How does a protein grip a pair of helices whose surface mixes oily and aromatic side chains with charged ones? Burying the oily groups is favorable, but any charge buried along with them needs a partner to make up for the water it loses. That is the problem posed by this site on an acylphosphatase from the Parcubacteria group.

The target: MRKKCHFYGQVQGIGFRYVANTVAEEYGLYGWVKNNKDGSVTLVIEGLNDSVQFMIDYLKKFFHENIDKVEEKDEPEERLCSFEIKYETK

The starting binder, a nanobody: QVQLVESGGGLVQAGDSLRLSCAASGRTFSGSLIGWFRQALGKEREFVAVIDVSSGSTYYTDSVKGRFTISRDNAKNTVYLQMNSLKPEDTAVYYCARLPAALAGYMFRAANYMYWGQGTQVTVSS

Folding the sequences together gives this model.
Amino acid sequence: MRKKCHFYGQVQGIGFRYVANTVAEEYGLYGWVKNNKDGSVTLVIEGLNDSVQFMIDYLKKFFHENIDKVEEKDEPEERLCSFEIKYETK
Amino acid sequence: QVQLVESGGGLVQAGDSLRLSCAASGRTFSGSLIGWFRQALGKEREFVAVIDVSSGSTYYTDSVKGRFTISRDNAKNTVYLQMNSLKPEDTAVYYCARLPAALAGYMFRAANYMYWGQGTQVTVSS
């Protein structure tokens, strides 16, 4: 399973990307996480269906107070082999 | 996956002692914070104590300091909570839980723990 998620709200500068990376390592998930210029966060995760769903639900619970909306989209798998934090060039 | 099983609960008199055990199986025990939380009837889960199983560092909520001791036996993948001088206010279901050590800054909130045992009842009568 591969999902692309957009998290909206006060979701930058709160450790979102660090926690996402830790959960991905814990569950053996691949993908990436990135802060966007509009203040949102994009997450792409790929792996076992139950693990992908756990990670999404965990992040929603962990950062509940900061998240206003989450948009989720299924994507074709790309067979990624790592999880990384992507940084925007300023 | 990680499984956590609590044992050692029971009914005791005020002033008695109990030792709870949290046996971990599945994934690596190392790199973990193992915490104890308790939930009294009609209340939310509250933090009791936590140990970093690698370093042995411990943290306790104020109401149990000096009475409760958390420890580990890494050879058995087990964490213990020694509860001395028990009070009726200690009556609760006790849960153990796991948090990766990388998330140690979040160790006091139950919501931040990834894995939970099923709980063991401790009842302290006056």

Structures and outcomes alike are computed, and no experiment has confirmed them. Residues are numbered sequentially along each chain, without an antibody numbering scheme. Every change is made in the binder, and each mutant is built on the running best, which is replaced only when a mutant beats it.

## Mutant 1

Is Arg27→Ile/Met114→Ile predicted to compromise binding relative to the starting design?

Result: Yes, it compromises it. Arg27, in CDR1, hydrogen-bonds to the backbone of the target's Glu26, while Met114, in CDR3, lies against the target's Val23, Glu26 and Tyr58. The mutant cannot be placed reliably. Isoleucine has no side-chain donor and less reach than methionine, so either change could be responsible.

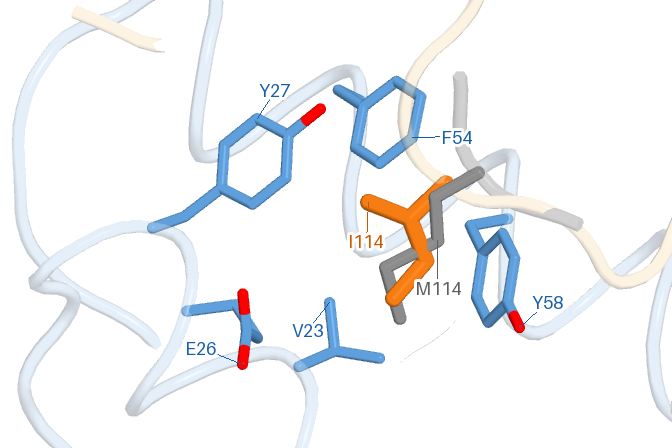
Met114→Ile near the target's Val23, Glu26 and Tyr58, with the old side chain gray, the new one orange and target residues blue. The close-ups each come from a single predicted structure, whose polar contacts are dashed; a bond that most other predictions lack is treated as absent in the text.

## Mutant 2

Does Asp52→Asn/Val53→Pro/Met107→Pro hurt predicted binding?

Result: Yes, it hurts. Neither the CDR2 pair nor Met107 in CDR3 steadily touches the target, yet the binding pose becomes uncertain. The new prolines may distort the loops.

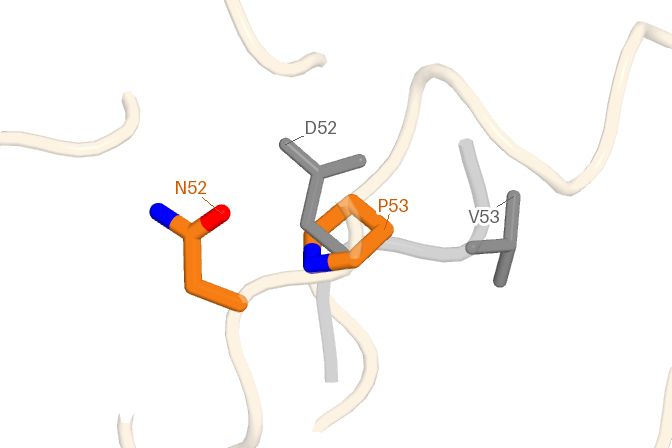
Asp52→Asn/Val53→Pro, with no target residue close enough to draw.

## Mutant 3

Is modelled binding enhanced by Arg27→Ser/Tyr106→Glu?

Result: No, it is diminished, and no dependable pose emerges. Serine may be too short for Arg27's hydrogen bond, and glutamate puts a charge where CDR3's Tyr106 rests on the target's Phe62. We cannot separate the two effects.

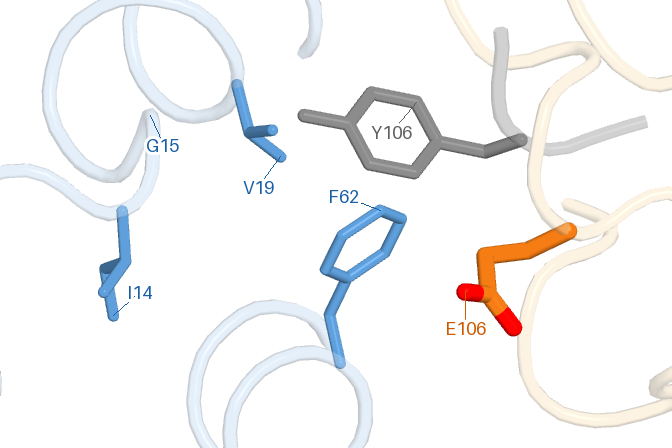
Tyr106→Glu near the target's Val19 and Phe62.

## Mutant 4

Suppose a colleague expects Tyr115→Thr to bind more poorly than the running best. Would you agree?

Result: It is predicted to bind more strongly, and becomes the running best. Tyr115, at the end of CDR3, packs against and hydrogen-bonds to the target's Glu26 and Tyr27, whereas threonine makes no steady contact. Lost contacts do not explain a gain; perhaps removing the bulky ring lets the rest of the loop seat better.

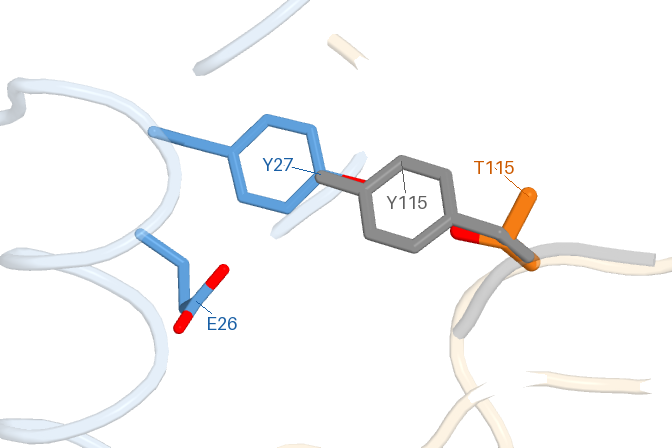
Tyr115→Thr beside the target's Glu26 and Tyr27.

## Mutant 5

Should we consider Arg98→Gln/Tyr106→Trp a gain-of-binding mutant?

Result: No, the predicted effect is neutral. Glutamine gives up the salt bridge from CDR3's Arg98 to the target's Glu26, and the binder's Ala111 leaves the target's Lys61. Tryptophan keeps Tyr106's contacts, now the target's Val19 and Phe62, and adds Tyr18. The broader ring may offset the losses.

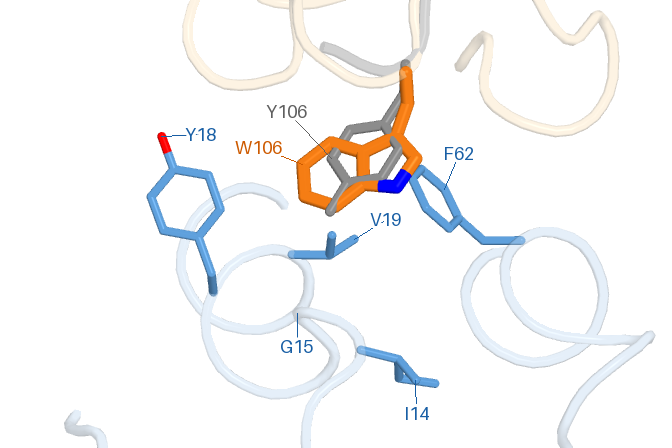
Tyr106→Trp among the target's Tyr18, Val19 and Phe62.

## Mutant 6

Does Ala111→Arg/Asn112→Trp/Tyr113→Leu compromise binding in the prediction?

Result: Yes, severely, leaving no credible pose. In this CDR3 stretch, Ala111 touches the target's Lys61, Asn112 lies on its Phe62 and makes a backbone hydrogen bond to its Tyr58, and Tyr113 grazes that tyrosine. Arginine may repel the lysine, or tryptophan may crowd the helix.

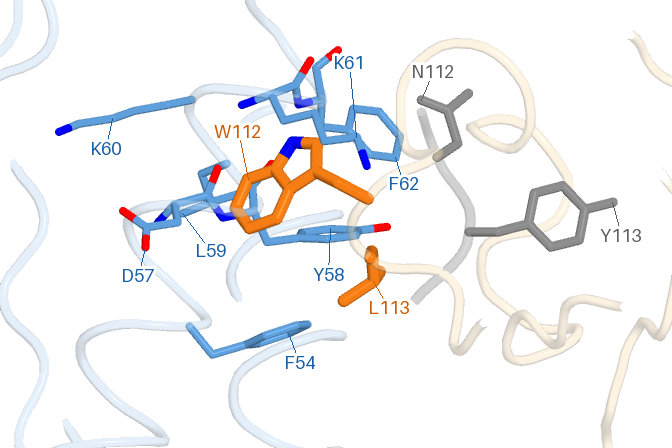
Asn112→Trp/Tyr113→Leu, laid onto the earlier design's pose, near the target's Tyr58, Lys61 and Phe62.

## Mutant 7

Would you expect Phe29→Leu/Ala111→Pro to hurt binding?

Result: It is predicted to help, and both changes carry forward. Position 29, in CDR1, has no steady contact before or after, and Pro111 sits against the target's Lys61 as alanine did. Proline might stiffen CDR3 in a useful shape, but neither change is tested alone.

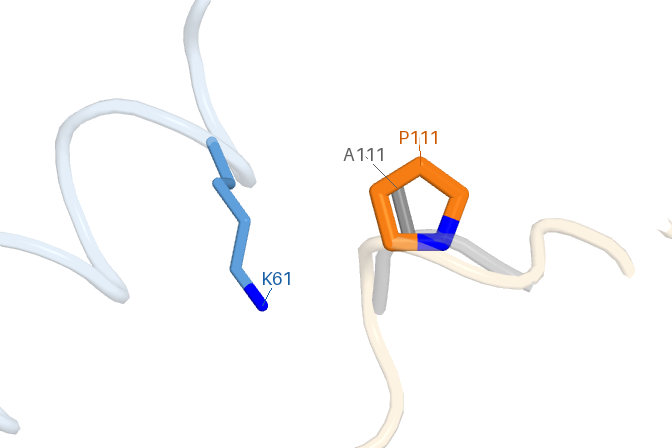
Ala111→Pro beside the target's Lys61.

## Mutant 8

Is predicted binding enhanced by Arg98→Lys/Tyr106→Ile/Asn112→Phe?

Result: No, it is diminished. Lys98 preserves the salt bridge, Phe112 spreads over the target's Tyr58, Lys61 and Phe62, and new backbone hydrogen bonds form. However, Ile106 loses the target's Val19, and the binder's Leu103 loses both Tyr18 and Val19. The gains apparently cannot pay for a looser hold on that helix.

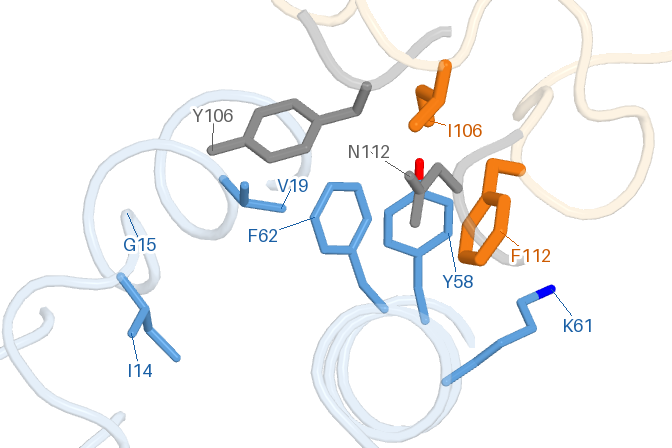
Asn112→Phe/Tyr106→Ile near the target's Val19, Tyr58, Lys61 and Phe62.

## Mutant 9

Is our colleague right to expect poorer binding from Gly31→Asn/Val53→Phe/Ala102→Lys?

Result: No, predicted binding is stronger, and this becomes the running best. In CDR3, Lys102 retains alanine's backbone hydrogen bond to the target's Tyr18, lays its chain along Thr22 and forms a salt bridge with Glu25. Positions 31 and 53 make no steady contact, so lysine is the likeliest cause, though it is not isolated.

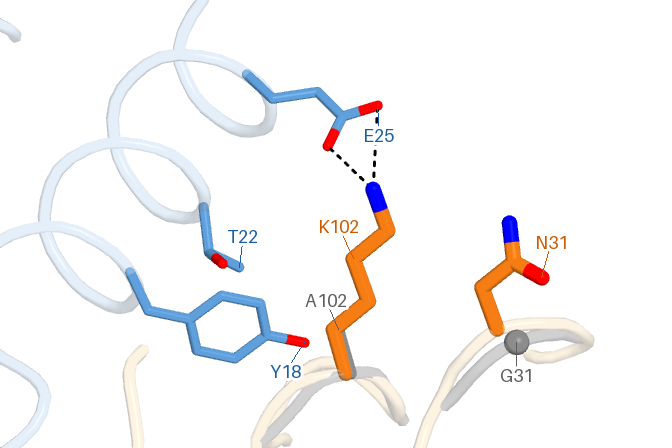
Ala102→Lys/Gly31→Asn, with the target's Tyr18, Thr22 and Glu25.

## Mutant 10

Does Lys102→Arg/Tyr106→Glu count as a gain-of-binding mutant?

Result: No, it suffers a large predicted loss. Arg102 keeps the salt bridge and hydrogen-bonds to the target's Tyr18 and Thr22. But Glu106 and the binder's Leu103 both lose the target's Val19, and the binder's Arg109 loses its hydrogen bond to the backbone of the target's Phe62. A carboxylate on this oily patch is the likelier culprit.

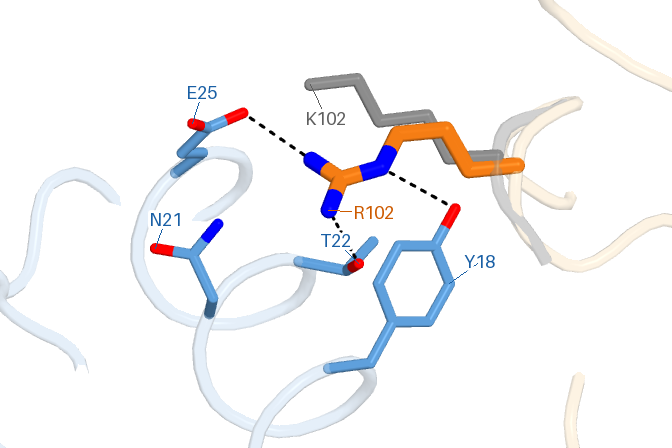
Lys102→Arg near the target's Tyr18, Thr22 and Glu25.

## Mutant 11

Does Tyr106→Val/Asn112→Tyr/Thr115→Leu compromise modelled binding?

Result: Yes, it does. Tyr112 broadens the packing onto the target's Tyr58 and Lys61, and backbone hydrogen bonds appear nearby, while Leu115 finds no steady partner. Val106 falls short of the target's Val19, the binder's Leu103 leaves Tyr18, and the Arg109 hydrogen bond disappears. As in mutant 8, a ring gained at 112 seems not to replace one lost at 106.

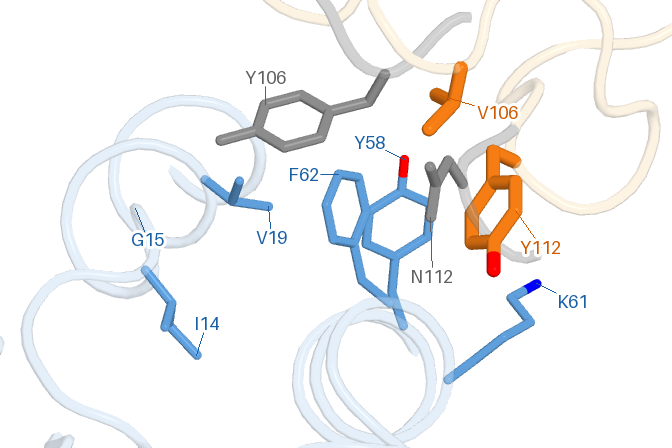
Asn112→Tyr/Tyr106→Val near the target's Val19, Tyr58, Lys61 and Phe62.

## Mutant 12

Does Ser55→Asp hurt predicted binding?

Result: No, binding is essentially unchanged. Neither side chain at this CDR2 position steadily contacts the target, so the added charge probably stays in water.

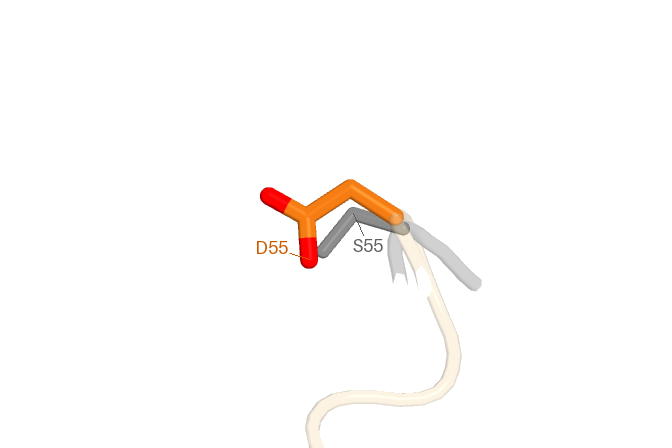
Ser55→Asp, with no target residue within drawing range.

## Mutant 13

Is computed binding enhanced by Arg27→Ile/Leu103→Glu/Tyr106→Ile?

Result: No, it is greatly diminished, with no trustworthy pose. Arg27 by now forms a salt bridge with the target's Glu26, and Leu103 nestles among its Tyr18, Val19 and Thr22. The mutant removes that bridge, puts a charge in leucine's place and drops the ring at 106. Any of these could be costly.

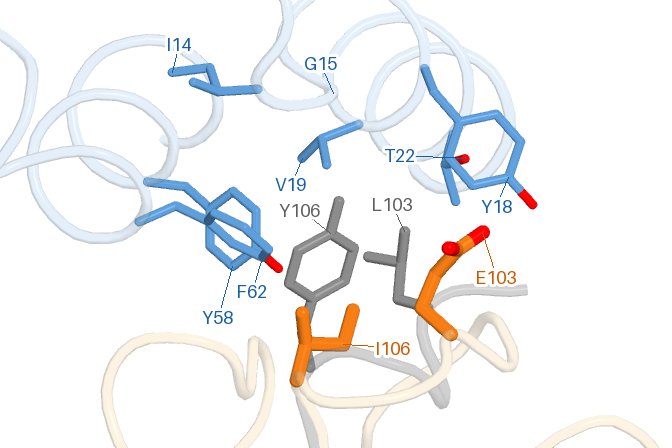
Leu103→Glu/Tyr106→Ile, laid onto the earlier design's pose, near the target's Tyr18, Val19, Thr22 and Phe62.

## Mutant 14

Our colleague thinks Asn112→Asp will bind more poorly than the running best. What is your opinion?

Result: The prediction agrees with our colleague. Aspartate keeps asparagine's contacts with the target's Tyr58 and Phe62, but the binder's Tyr106 slips off Val19 and Arg109 loses its hydrogen bond. The shape hardly changes, which suggests that a negative charge beside these rings unsettles the loop.

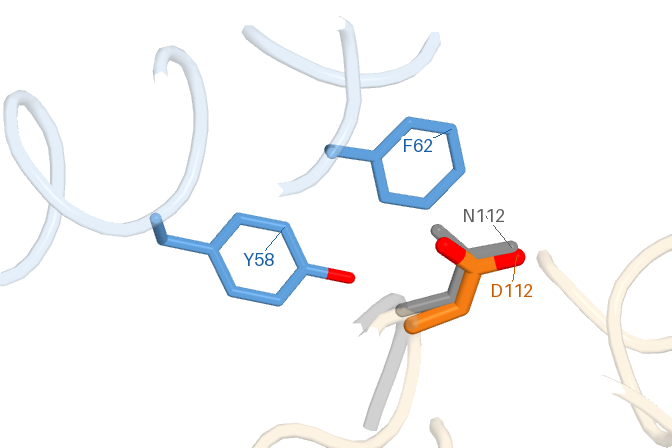
Asn112→Asp beside the target's Tyr58 and Phe62.

## Mutant 15

Should Tyr106→Leu be considered a gain-of-binding mutant?

Result: No, predicted binding falls sharply. Tyrosine spans the target's Val19 and Phe62, and with leucine no convincing pose is found. Because this change stands alone, it suggests that being hydrophobic is not enough here: the position seems to need an aromatic ring's reach and flat face.

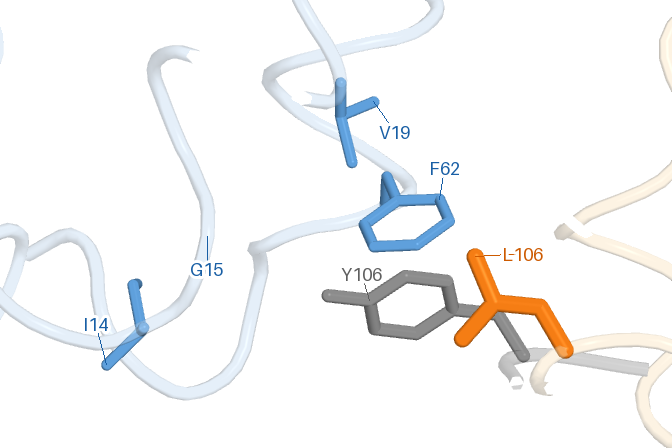
Tyr106→Leu near the target's Val19 and Phe62.

## Mutant 16

Is Met107→Phe/Phe108→Leu expected to compromise binding?

Result: No, it roughly matches the running best in the prediction. Although both positions lie in CDR3, neither holds a contact with the target before or after, which may be why these hydrophobic swaps are tolerated.

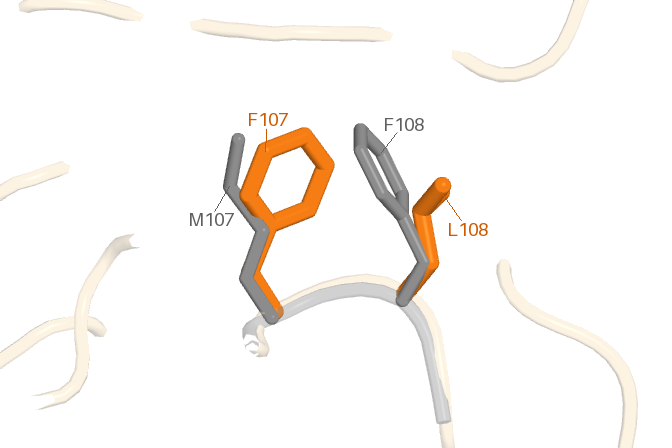
Met107→Phe/Phe108→Leu, with no target residue near enough to show.

## Mutant 17

Does Ser55→Gly/Thr115→Tyr hurt modelled binding?

Result: Yes, badly. Position 55 stays clear of the target. The restored Tyr115 packs against the target's Tyr27, which threonine only brushes, but the binder's Met114 loses the target's Phe54. Together with mutant 4, this suggests that the ring keeps methionine from seating fully, though glycine may contribute.

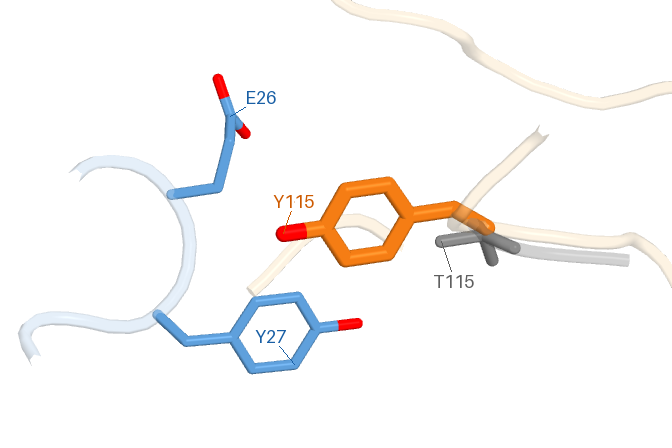
Thr115→Tyr beside the target's Glu26 and Tyr27.

## Mutant 18

Is predicted binding enhanced by Arg98→Ile/Leu103→Phe/Met114→Leu?

Result: No, it is much diminished, and the pose cannot be trusted. Isoleucine cannot form Arg98's salt bridge, and phenylalanine may overfill Leu103's niche. Leucine may also fail to follow Met114 in among the target's Val23, Glu26, Phe54 and Tyr58. The blame cannot be divided.

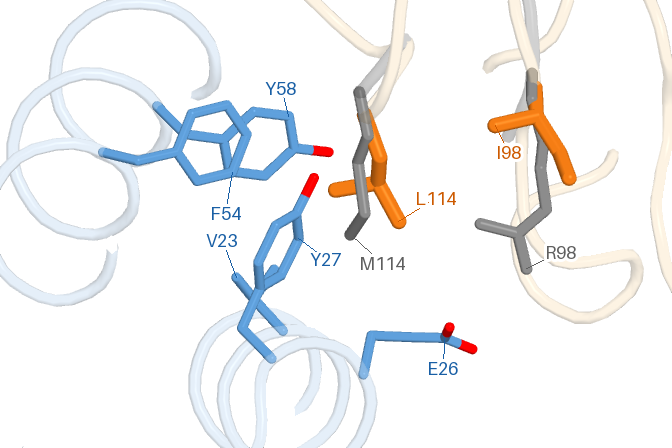
Met114→Leu/Arg98→Ile near the target's Val23, Glu26, Phe54 and Tyr58.

## What the target wants

The best design overall is mutant 9, which carries Phe29→Leu/Gly31→Asn/Val53→Phe/Ala102→Lys/Ala111→Pro/Tyr115→Thr. It is predicted to bind far better than the start, with moderate confidence in its interface.

Its sequence: QVQLVESGGGLVQAGDSLRLSCAASGRTLSNSLIGWFRQALGKEREFVAVIDFSSGSTYYTDSVKGRFTISRDNAKNTVYLQMNSLKPEDTAVYYCARLPAKLAGYMFRAPNYMTWGQGTQVTVSS

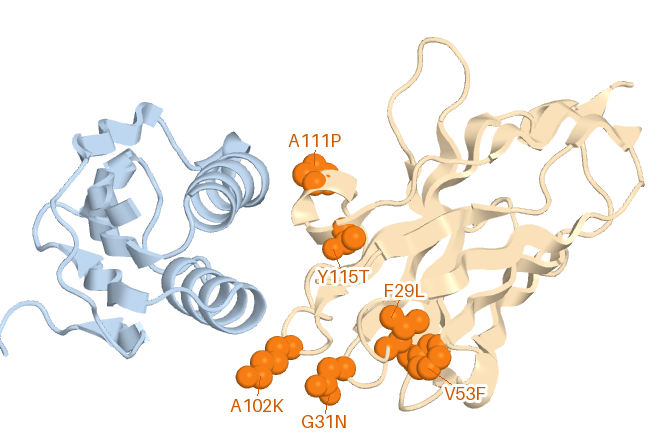
The final complex, with the target pale blue, the binder pale orange and the side chains that differ from the start as orange spheres.

The predictions favor a hydrophobic center supplied by CDR3. The clearest need is an aromatic ring at binder position 106, spanning the target's Val19 and Phe62. Leu103 covers the target's Tyr18, Val19 and Thr22, Pro100 rests on Thr22 and Glu26, and flexible Met114 reaches Val23, Phe54 and Tyr58. Leu103 and Met114 look worth keeping, although they are only ever replaced alongside other changes.

Around that center, the predictions favor positive side chains facing the target's acids: Lys102 for Glu25, and Arg27 and Arg98 for Glu26, though the Arg98 bridge can be given up in a mutant with Trp106. Along the target's other helix, they favor the binder's Pro111 against Lys61, a neutral Asn112 by Tyr58 and Phe62, and Arg109 bonded to the Phe62 backbone.

They disfavor aliphatic residues at 106, negative charge at 112 and probably at 103 and 106, and tyrosine at 115, where the smaller threonine does better despite touching less of the target.